Student: An arginine juts from a target loop into the middle of this site, with acidic and aromatic residues nearby. The target is an archaeal DUF371 domain-containing protein, and the design is a 63-residue minibinder.

Target sequence: MEFVIHAKGHENVRALHKTTLEITKETYLTPRGDCIIGVSADKSMQDFPEEFKEKIRKSKRIIVEIEVEGIKDVVIGRGDERLILSHPTDIVIRKSDFICPRTLMIKANKGAKDINREIVEKLKNGANLTFRIIVE

Starting binder: QSDREKLIKYLKKFAPKKKFDQQVLLTVMDKGNTKYGMNAKNYKDTLKALKKLTKEEIKRILQ

Predicted structure:
């Protein structure tokens, strides 16, 4: 089962945060937001079907594919029964186990700093981003 | 007065009618961290870092 979100890069994408990675429906990004890789997302977690939310919460393996101009990177993490999965704008991936309404998945193997730098450079130039969430 | 109560008191200056339960406060901390680089790990750090932000930035966090 999968859910696809389309977002855009931004000139202020830095992707230097070690432990988190974020996409958002908001259009605003300053250089201080160094975990954000995509803005102007077309969907958020509130758009998840309830069946998809339940699969996320119960999954020990969630795959996020990030694709920009044919280049892919993959982030793997897990769900947790405590995930809220209804935030209206923001989607946050975490290497830690911290949960708040913005959290998609925890214990991830990558934060923003770990994303392929070729992808990051394309995002700084405003390239489109596909964010594909795959849960078994 | 706990760190949580101090943080709520400060935030009410910007959103006096809003209820600040634990989930809202954790969201405030997390949004400040990811959008403005606050690097806060607890309510005390959150309050200290929020005082360095502009009124507009705080209002965006509270939206």
């Amino acid at each position: 089962m999968e859910f696809v979100i389309h977002a855009k890069g931004h000139e202020n994408v830095r992707a230097l945060h070690k432990t988190t990675l974020e996409i958002t429906k908001e259009t605003y990004l300053t250089p201080r937001g160094d975990c954000i890789i995509g803005v102007s997302a077309d969907k958020s977690m509130q758009d998840f079907p309830e069946e998809f939310k339940e699969k996320i919460r119960k999954s020990k393996r969630i795959i996020v594919e990030i694709e920009v101009e044919g280049i892919k990177d993959v982030v793997i993490g897990r769900g947790d029964e405590r995930l809220i999965l209804s935030h209206p704008t923001d989607i946050v991936i975490r290497k830690s186990d911290f949960i708040c309404p913005r959290t998609l998945m925890i214990k991830a193997n990558k934060g923003a700093k770990d994303i392929n730098r070729e992808i990051v450079e394309k995002l700084k130039n405003g390239a489109n981003l596909t964010f594909r969430i795959i849960v078994e | 007065q706990s760190d949580r109560e101090k943080l709520i008191k400060y935030l009410k200056k910007f959103a006096p009618k809003k209820k600040f339960d634990q989930q809202v406060l954790l969201t405030v901390m997390d949004k400040g961290n990811t959008k403005y680089g606050m690097n806060a790990k607890n309510y005390k750090d959150t309050l200290k870092a929020l005082k360095k932000l502009t009124k507009e930035e705080i209002k965006r966090i509270l939206q």

How do they meet?

Tutor: Every structure and binding outcome here comes from computational prediction rather than measurement. That arginine is the target's Arg102. Along binder helix 2, Thr27 and Lys31 rest against it, Asp30 forms a salt bridge with it, and Thr34 hydrogen-bonds to it. Binder helix 4 reaches the target's Tyr28 and Arg32.

Student: What happens on changing the binder's lysine 31 to tyrosine, lysine 35 to glutamate and glutamate 57 to alanine?

Tutor: The variant is far inferior by the score, with no reliable placement on the target. In the parent, meaning the best design so far, Lys31 lies against Arg102, Lys35 pairs with the target's Glu22, Glu26 and Asp90, and Glu57 pairs with its Arg32. Glutamate facing that acidic cluster is probably repelled, though the substitutions cannot be separated.

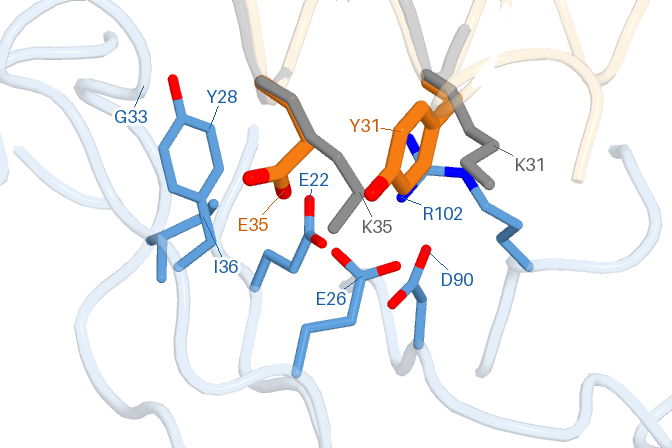
Lysine 35 to glutamate and lysine 31 to tyrosine, overlaid on the parent's pose, with old side chains gray, new ones orange, and target residues including Glu22, Glu26, Asp90 and Arg102 blue. These views use one predicted model apiece and draw its polar contacts as dashes; the description keeps to bonds found in a majority of the models.

Student: What about threonine 34 to serine with arginine 60 to histidine?

Tutor: This pair is predicted to boost binding and is carried forward. Ser34 keeps threonine's hydrogen bond to target Glu22 but loses its contacts with Arg102 and Cys35. Where Arg60 simply leans on target Tyr28, His60 packs against and hydrogen-bonds to both Tyr28 and Glu26. Binder Tyr36 also gains contact with Arg32. These additions may outweigh the losses.

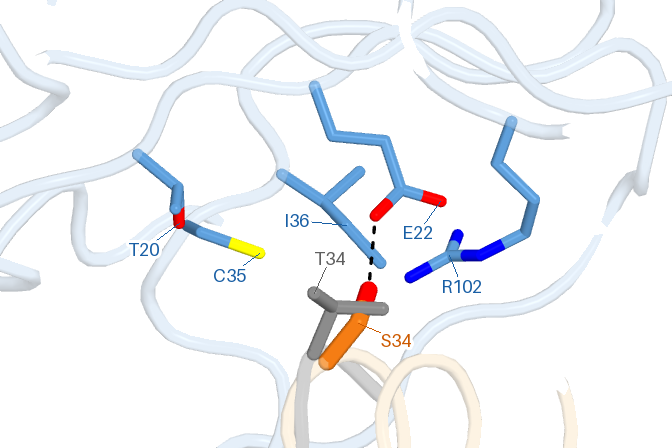
Threonine 34 to serine, near target Glu22, Cys35 and Arg102.

Student: And leucine 26 to isoleucine with glutamate 57 to arginine?

Tutor: The score is essentially unchanged, so the parent stays. Leu26 only grazes target Phe98, whereas Ile26 settles against Phe98 and Cys100. However, Arg57 replaces the salt bridge to target Arg32 with a like charge, and binder Tyr36 loses its packing there. Gain and loss may cancel.

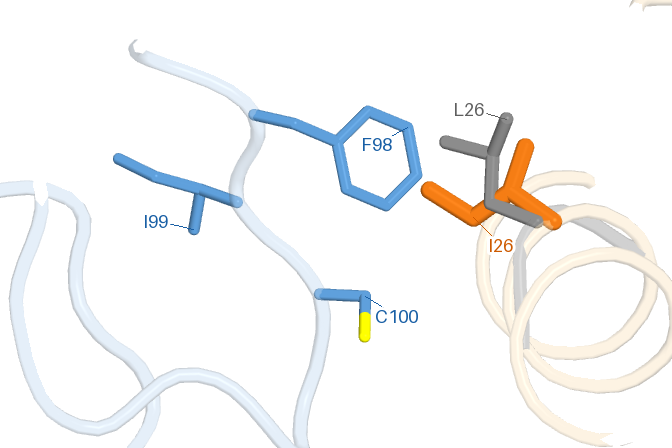
Leucine 26 to isoleucine, beside target Phe98, Ile99 and Cys100.

Student: How do lysine 31 to phenylalanine, serine 34 to tyrosine and glutamate 57 to aspartate fare?

Tutor: They are predicted to diminish binding sharply, leaving no trustworthy pose. The original residues meet the target's Arg102, Glu22 and Arg32, respectively. Aromatic rings may crowd the polar center of the site, and aspartate has less reach than glutamate.

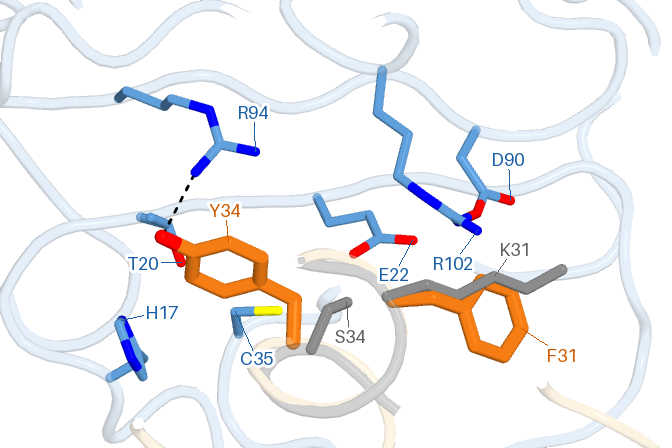
Serine 34 to tyrosine and lysine 31 to phenylalanine, with target Glu22, Asp90 and Arg102.

Student: Suppose we take threonine 27 to asparagine, serine 34 to aspartate and histidine 60 to lysine?

Tutor: By the score, that is far inferior, and its docking is uncertain. It alters Thr27's contact with target Arg102, Ser34's bond to Glu22, and His60's fit against Glu26 and Tyr28. A carboxylate replacing a hydrogen-bond donor beside Glu22 is one plausible cause.

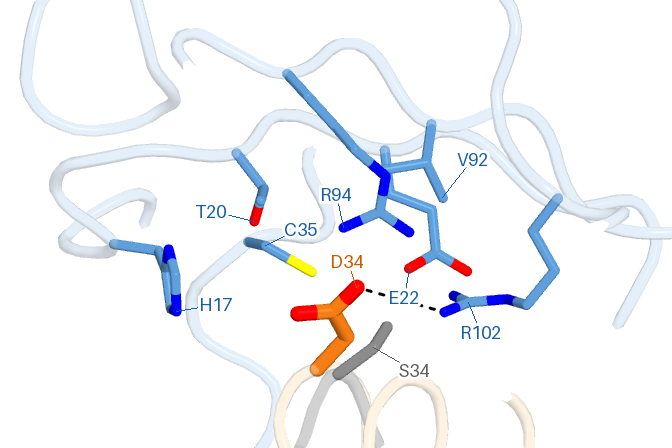
Serine 34 to aspartate, near target Glu22, Arg94 and Arg102.

Student: What of methionine 29 to tyrosine, serine 34 to tyrosine and lysine 35 to alanine?

Tutor: Predicted binding diminishes greatly, and no dependable complex emerges. In the parent, Met29 touches target Phe98, Ser34 bonds to Glu22, and Lys35 engages the acidic cluster. Alanine cannot make those salt bridges, and tyrosine may be too large at 34, but any of these substitutions could contribute.

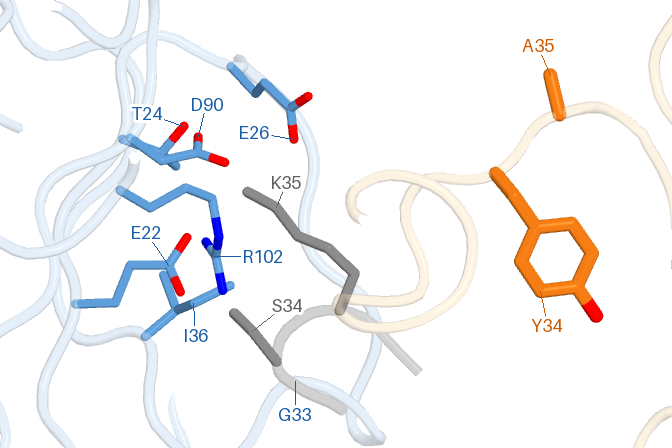
Serine 34 to tyrosine and lysine 35 to alanine, overlaid on the parent's pose near target Glu22, Glu26 and Asp90.

Student: What does aspartate 30 to serine do alone?

Tutor: It is far inferior by the score, without a convincing pose. Asp30 forms salt bridges with the target's Arg94 and Arg102 and lies against Phe98 and Cys100. A short, neutral serine apparently cannot replace that in this parent.

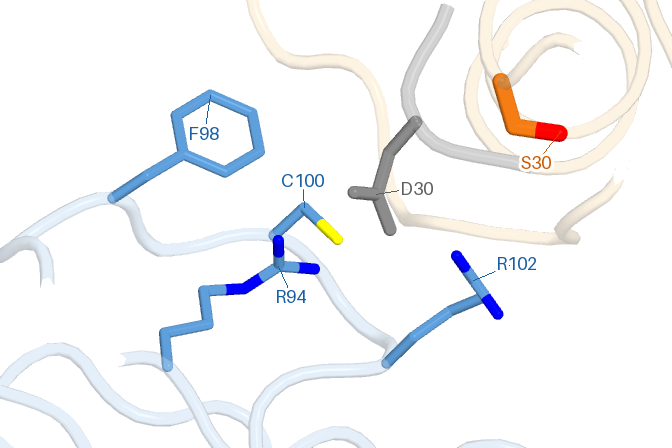
Aspartate 30 to serine, overlaid on the parent's pose with target Arg94, Phe98, Cys100 and Arg102.

Student: And leucine 26 to arginine?

Tutor: That is predicted to diminish binding severely, and the binder has no clear placement. Leucine's faint contact with target Phe98 hardly explains so large an effect. Perhaps a long, charged side chain suits this nonpolar patch poorly.

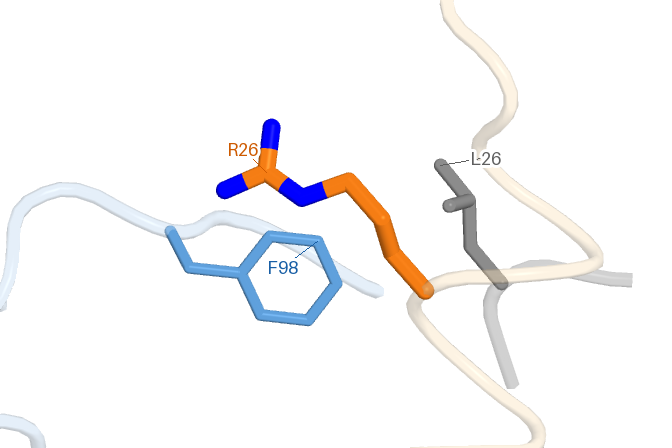
Leucine 26 to arginine, beside target Phe98.

Student: How about tyrosine 36 to valine?

Tutor: The score rates it far inferior, with the pose unresolved. Tyr36 hydrogen-bonds to target Tyr28 and rests against Arg32. Valine lacks both the hydroxyl and the reach, which probably accounts for the loss.

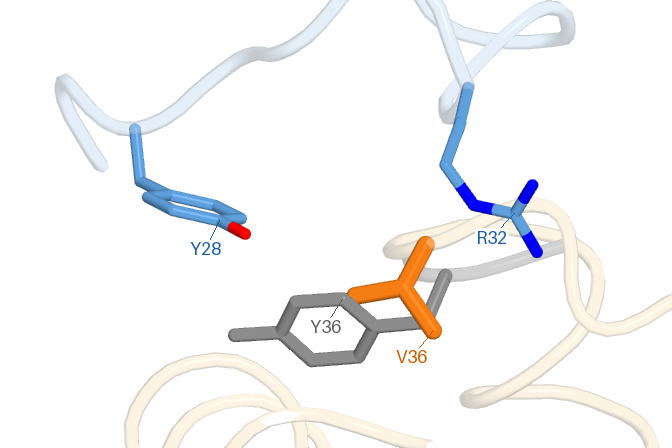
Tyrosine 36 to valine, with target Tyr28 and Arg32.

Student: What follows from lysine 35 to phenylalanine?

Tutor: A large predicted boost in binding makes this the new parent. Lys35 pairs with the acidic cluster but also sits near the positive Arg102. Phe35 gives up those salt bridges and nestles against the target's Thr24, Glu26, Tyr28 and Ile36. Meanwhile, binder Lys31 gains a salt bridge to Asp90, and Asp30 gains packing on Arg102. Better packing and less repulsion probably repay the lost charge pairs.

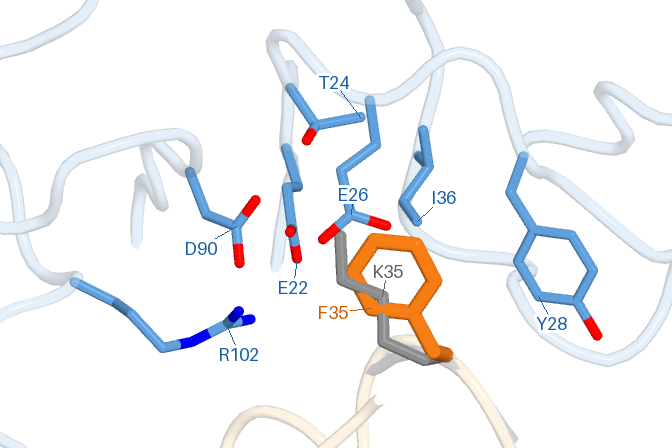
Lysine 35 to phenylalanine, among target Thr24, Glu26, Tyr28 and Ile36.

Student: From there, what about lysine 31 to isoleucine with glutamate 57 to glutamine?

Tutor: This variant is far inferior by the score and cannot be placed reliably. The parent's Lys31 pairs with target Glu26 and Asp90, and Glu57 with Arg32. Both charges disappear. Since an earlier variant tolerates arginine at 57, losing Lys31 seems the likelier cause.

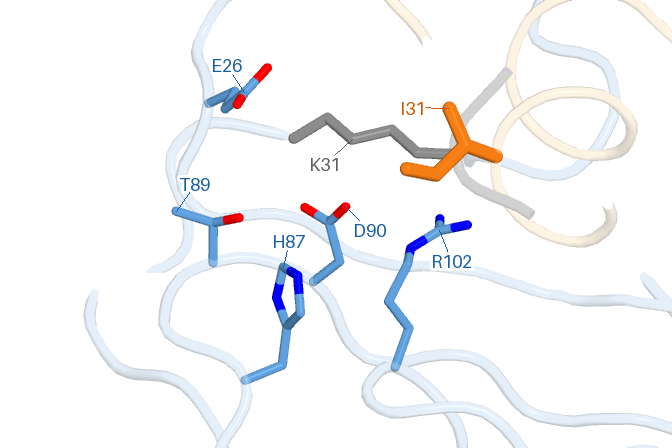
Lysine 31 to isoleucine, near target Glu26, Asp90 and Arg102.

Student: And glutamine 23 to phenylalanine with leucine 26 to aspartate?

Tutor: Together they greatly diminish predicted binding and yield no credible pose. In this parent, Gln23 rests on target Pro101 and Leu26 on Phe98. Pressing a carboxylate against an aromatic ring may be costly, though its effect is not isolated.

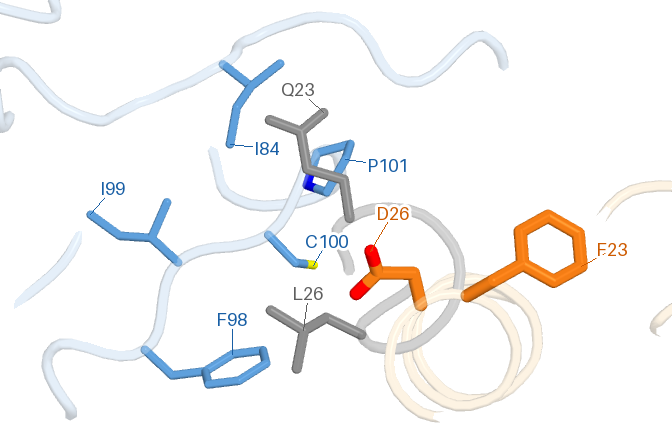
Leucine 26 to aspartate and glutamine 23 to phenylalanine, overlaid on the parent's pose by target Phe98 and Pro101.

Student: What if glutamine 23 to phenylalanine comes with phenylalanine 35 to glutamine?

Tutor: The result is far inferior by the score. Phe23 keeps the contact with target Pro101 and adds Ile84, but Gln35 only brushes the surface around Glu26, Tyr28 and Ile36 where the ring fits. That lost packing probably outweighs any gain at 23.

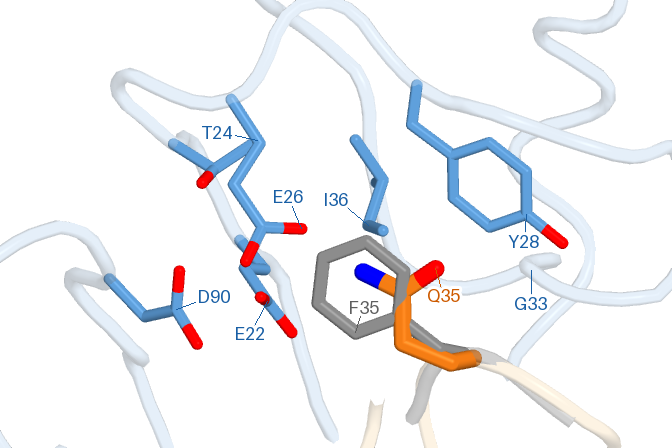
Phenylalanine 35 to glutamine, near target Glu26, Tyr28 and Ile36.

Student: How do glutamine 23 to methionine and leucine 26 to methionine compare?

Tutor: They are about level by the score, and neither is kept. Met23 adds target Cys100 to the existing Pro101 contact, while Met26 meets Phe98 as leucine does. Flexible, nonpolar side chains seem acceptable here.

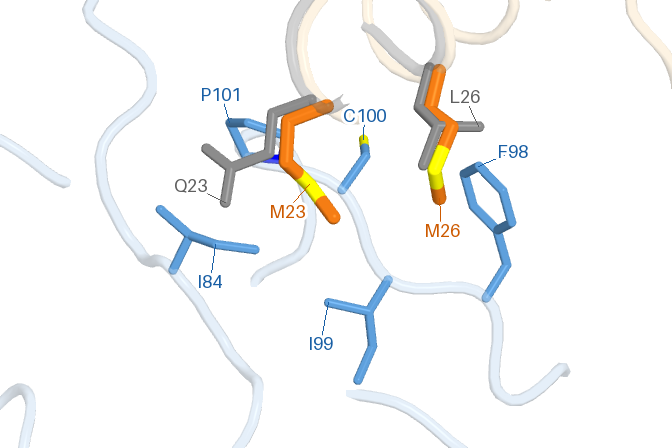
Glutamine 23 to methionine and leucine 26 to methionine, along target Phe98, Cys100 and Pro101.

Student: And glutamine 23 to tyrosine with phenylalanine 35 to isoleucine?

Tutor: Binding is predicted to diminish steeply. Tyr23 reaches target Ile84 as well as Pro101. Ile35 makes a backbone hydrogen bond with target Gly33, but retains only Tyr28 among the ring's packing partners, and binder Asp30 loses its packing on Arg102. Being hydrophobic may not be enough at 35.

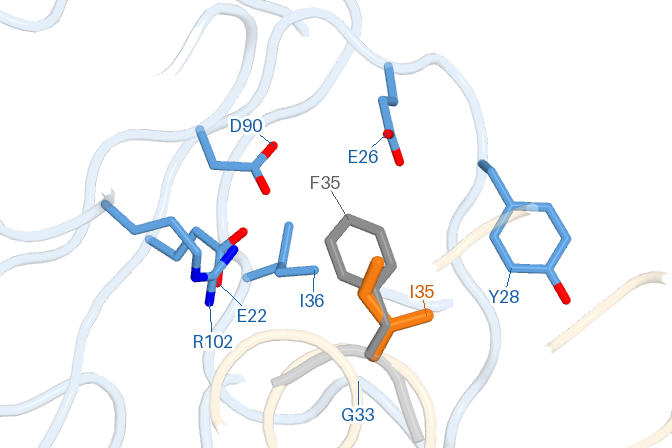
Phenylalanine 35 to isoleucine, with target Tyr28, Gly33 and Ile36.

Student: What about aspartate 30 to serine, lysine 31 to arginine and phenylalanine 35 to lysine?

Tutor: This combination is superior by the score and is kept. Ser30 hydrogen-bonds to target Arg94 and Arg102 in place of aspartate's salt bridges. Arg31, like the lysine before it, pairs with Glu26 and Asp90 and lies against Arg102. Lys35 trades the ring's packing for its former salt bridges, and binder Tyr36 regains its hydrogen bond to Tyr28.

This design differs from the earlier, far inferior Ser30 variant only by Arg31, so arginine makes the difference in that setting. Its broad, flat charged group may bridge the acids better, although the contact partners alone do not explain the effect.

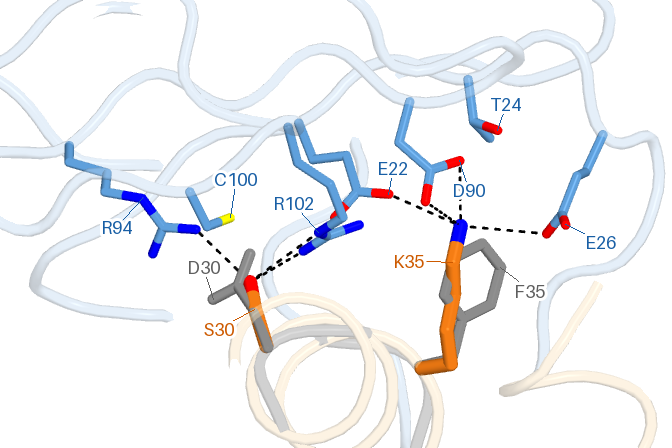
Phenylalanine 35 to lysine and aspartate 30 to serine, with target Glu22, Glu26, Asp90, Arg94 and Arg102.

Student: Which design is best overall?

Tutor: That last one, which is far superior to the start by the score and has a confidently predicted interface. It carries Ser30, Arg31, Ser34 and His60, with position 35 back at lysine.

Final binder: QSDREKLIKYLKKFAPKKKFDQQVLLTVMSRGNSKYGMNAKNYKDTLKALKKLTKEEIKHILQ

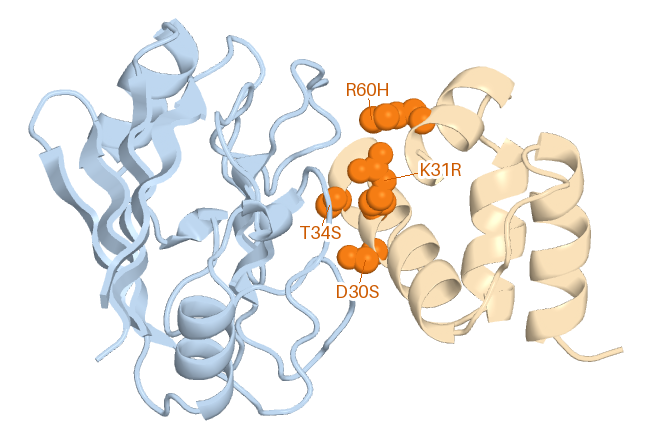
The final complex, with the target pale blue, the binder pale orange, and side chains that differ from the start as orange spheres.

Student: So what does this target want from a binder?

Tutor: The predictions favor a helix that surrounds the target's Arg102 while supplying positive charge to its Glu26 and Asp90, with lysine or arginine at binder position 31. Position 30 needs a partner for the target's arginines: aspartate, or serine when accompanied by Arg31. At 35, either phenylalanine packing or lysine salt bridges can serve, depending on the neighbors. A small hydroxyl side chain at 34 suits target Glu22, nonpolar residues at 26 and 29 cover Phe98, and the binder's Tyr36 and His60 hold the Tyr28 loop.

They disfavor charge at 26 and shrinking Tyr36 to valine. Less certainly, because the substitutions come in groups, they also disfavor hydrophobic residues at 31, bulky or acidic ones at 34, and anything at 35 that offers neither positive charge nor broad packing.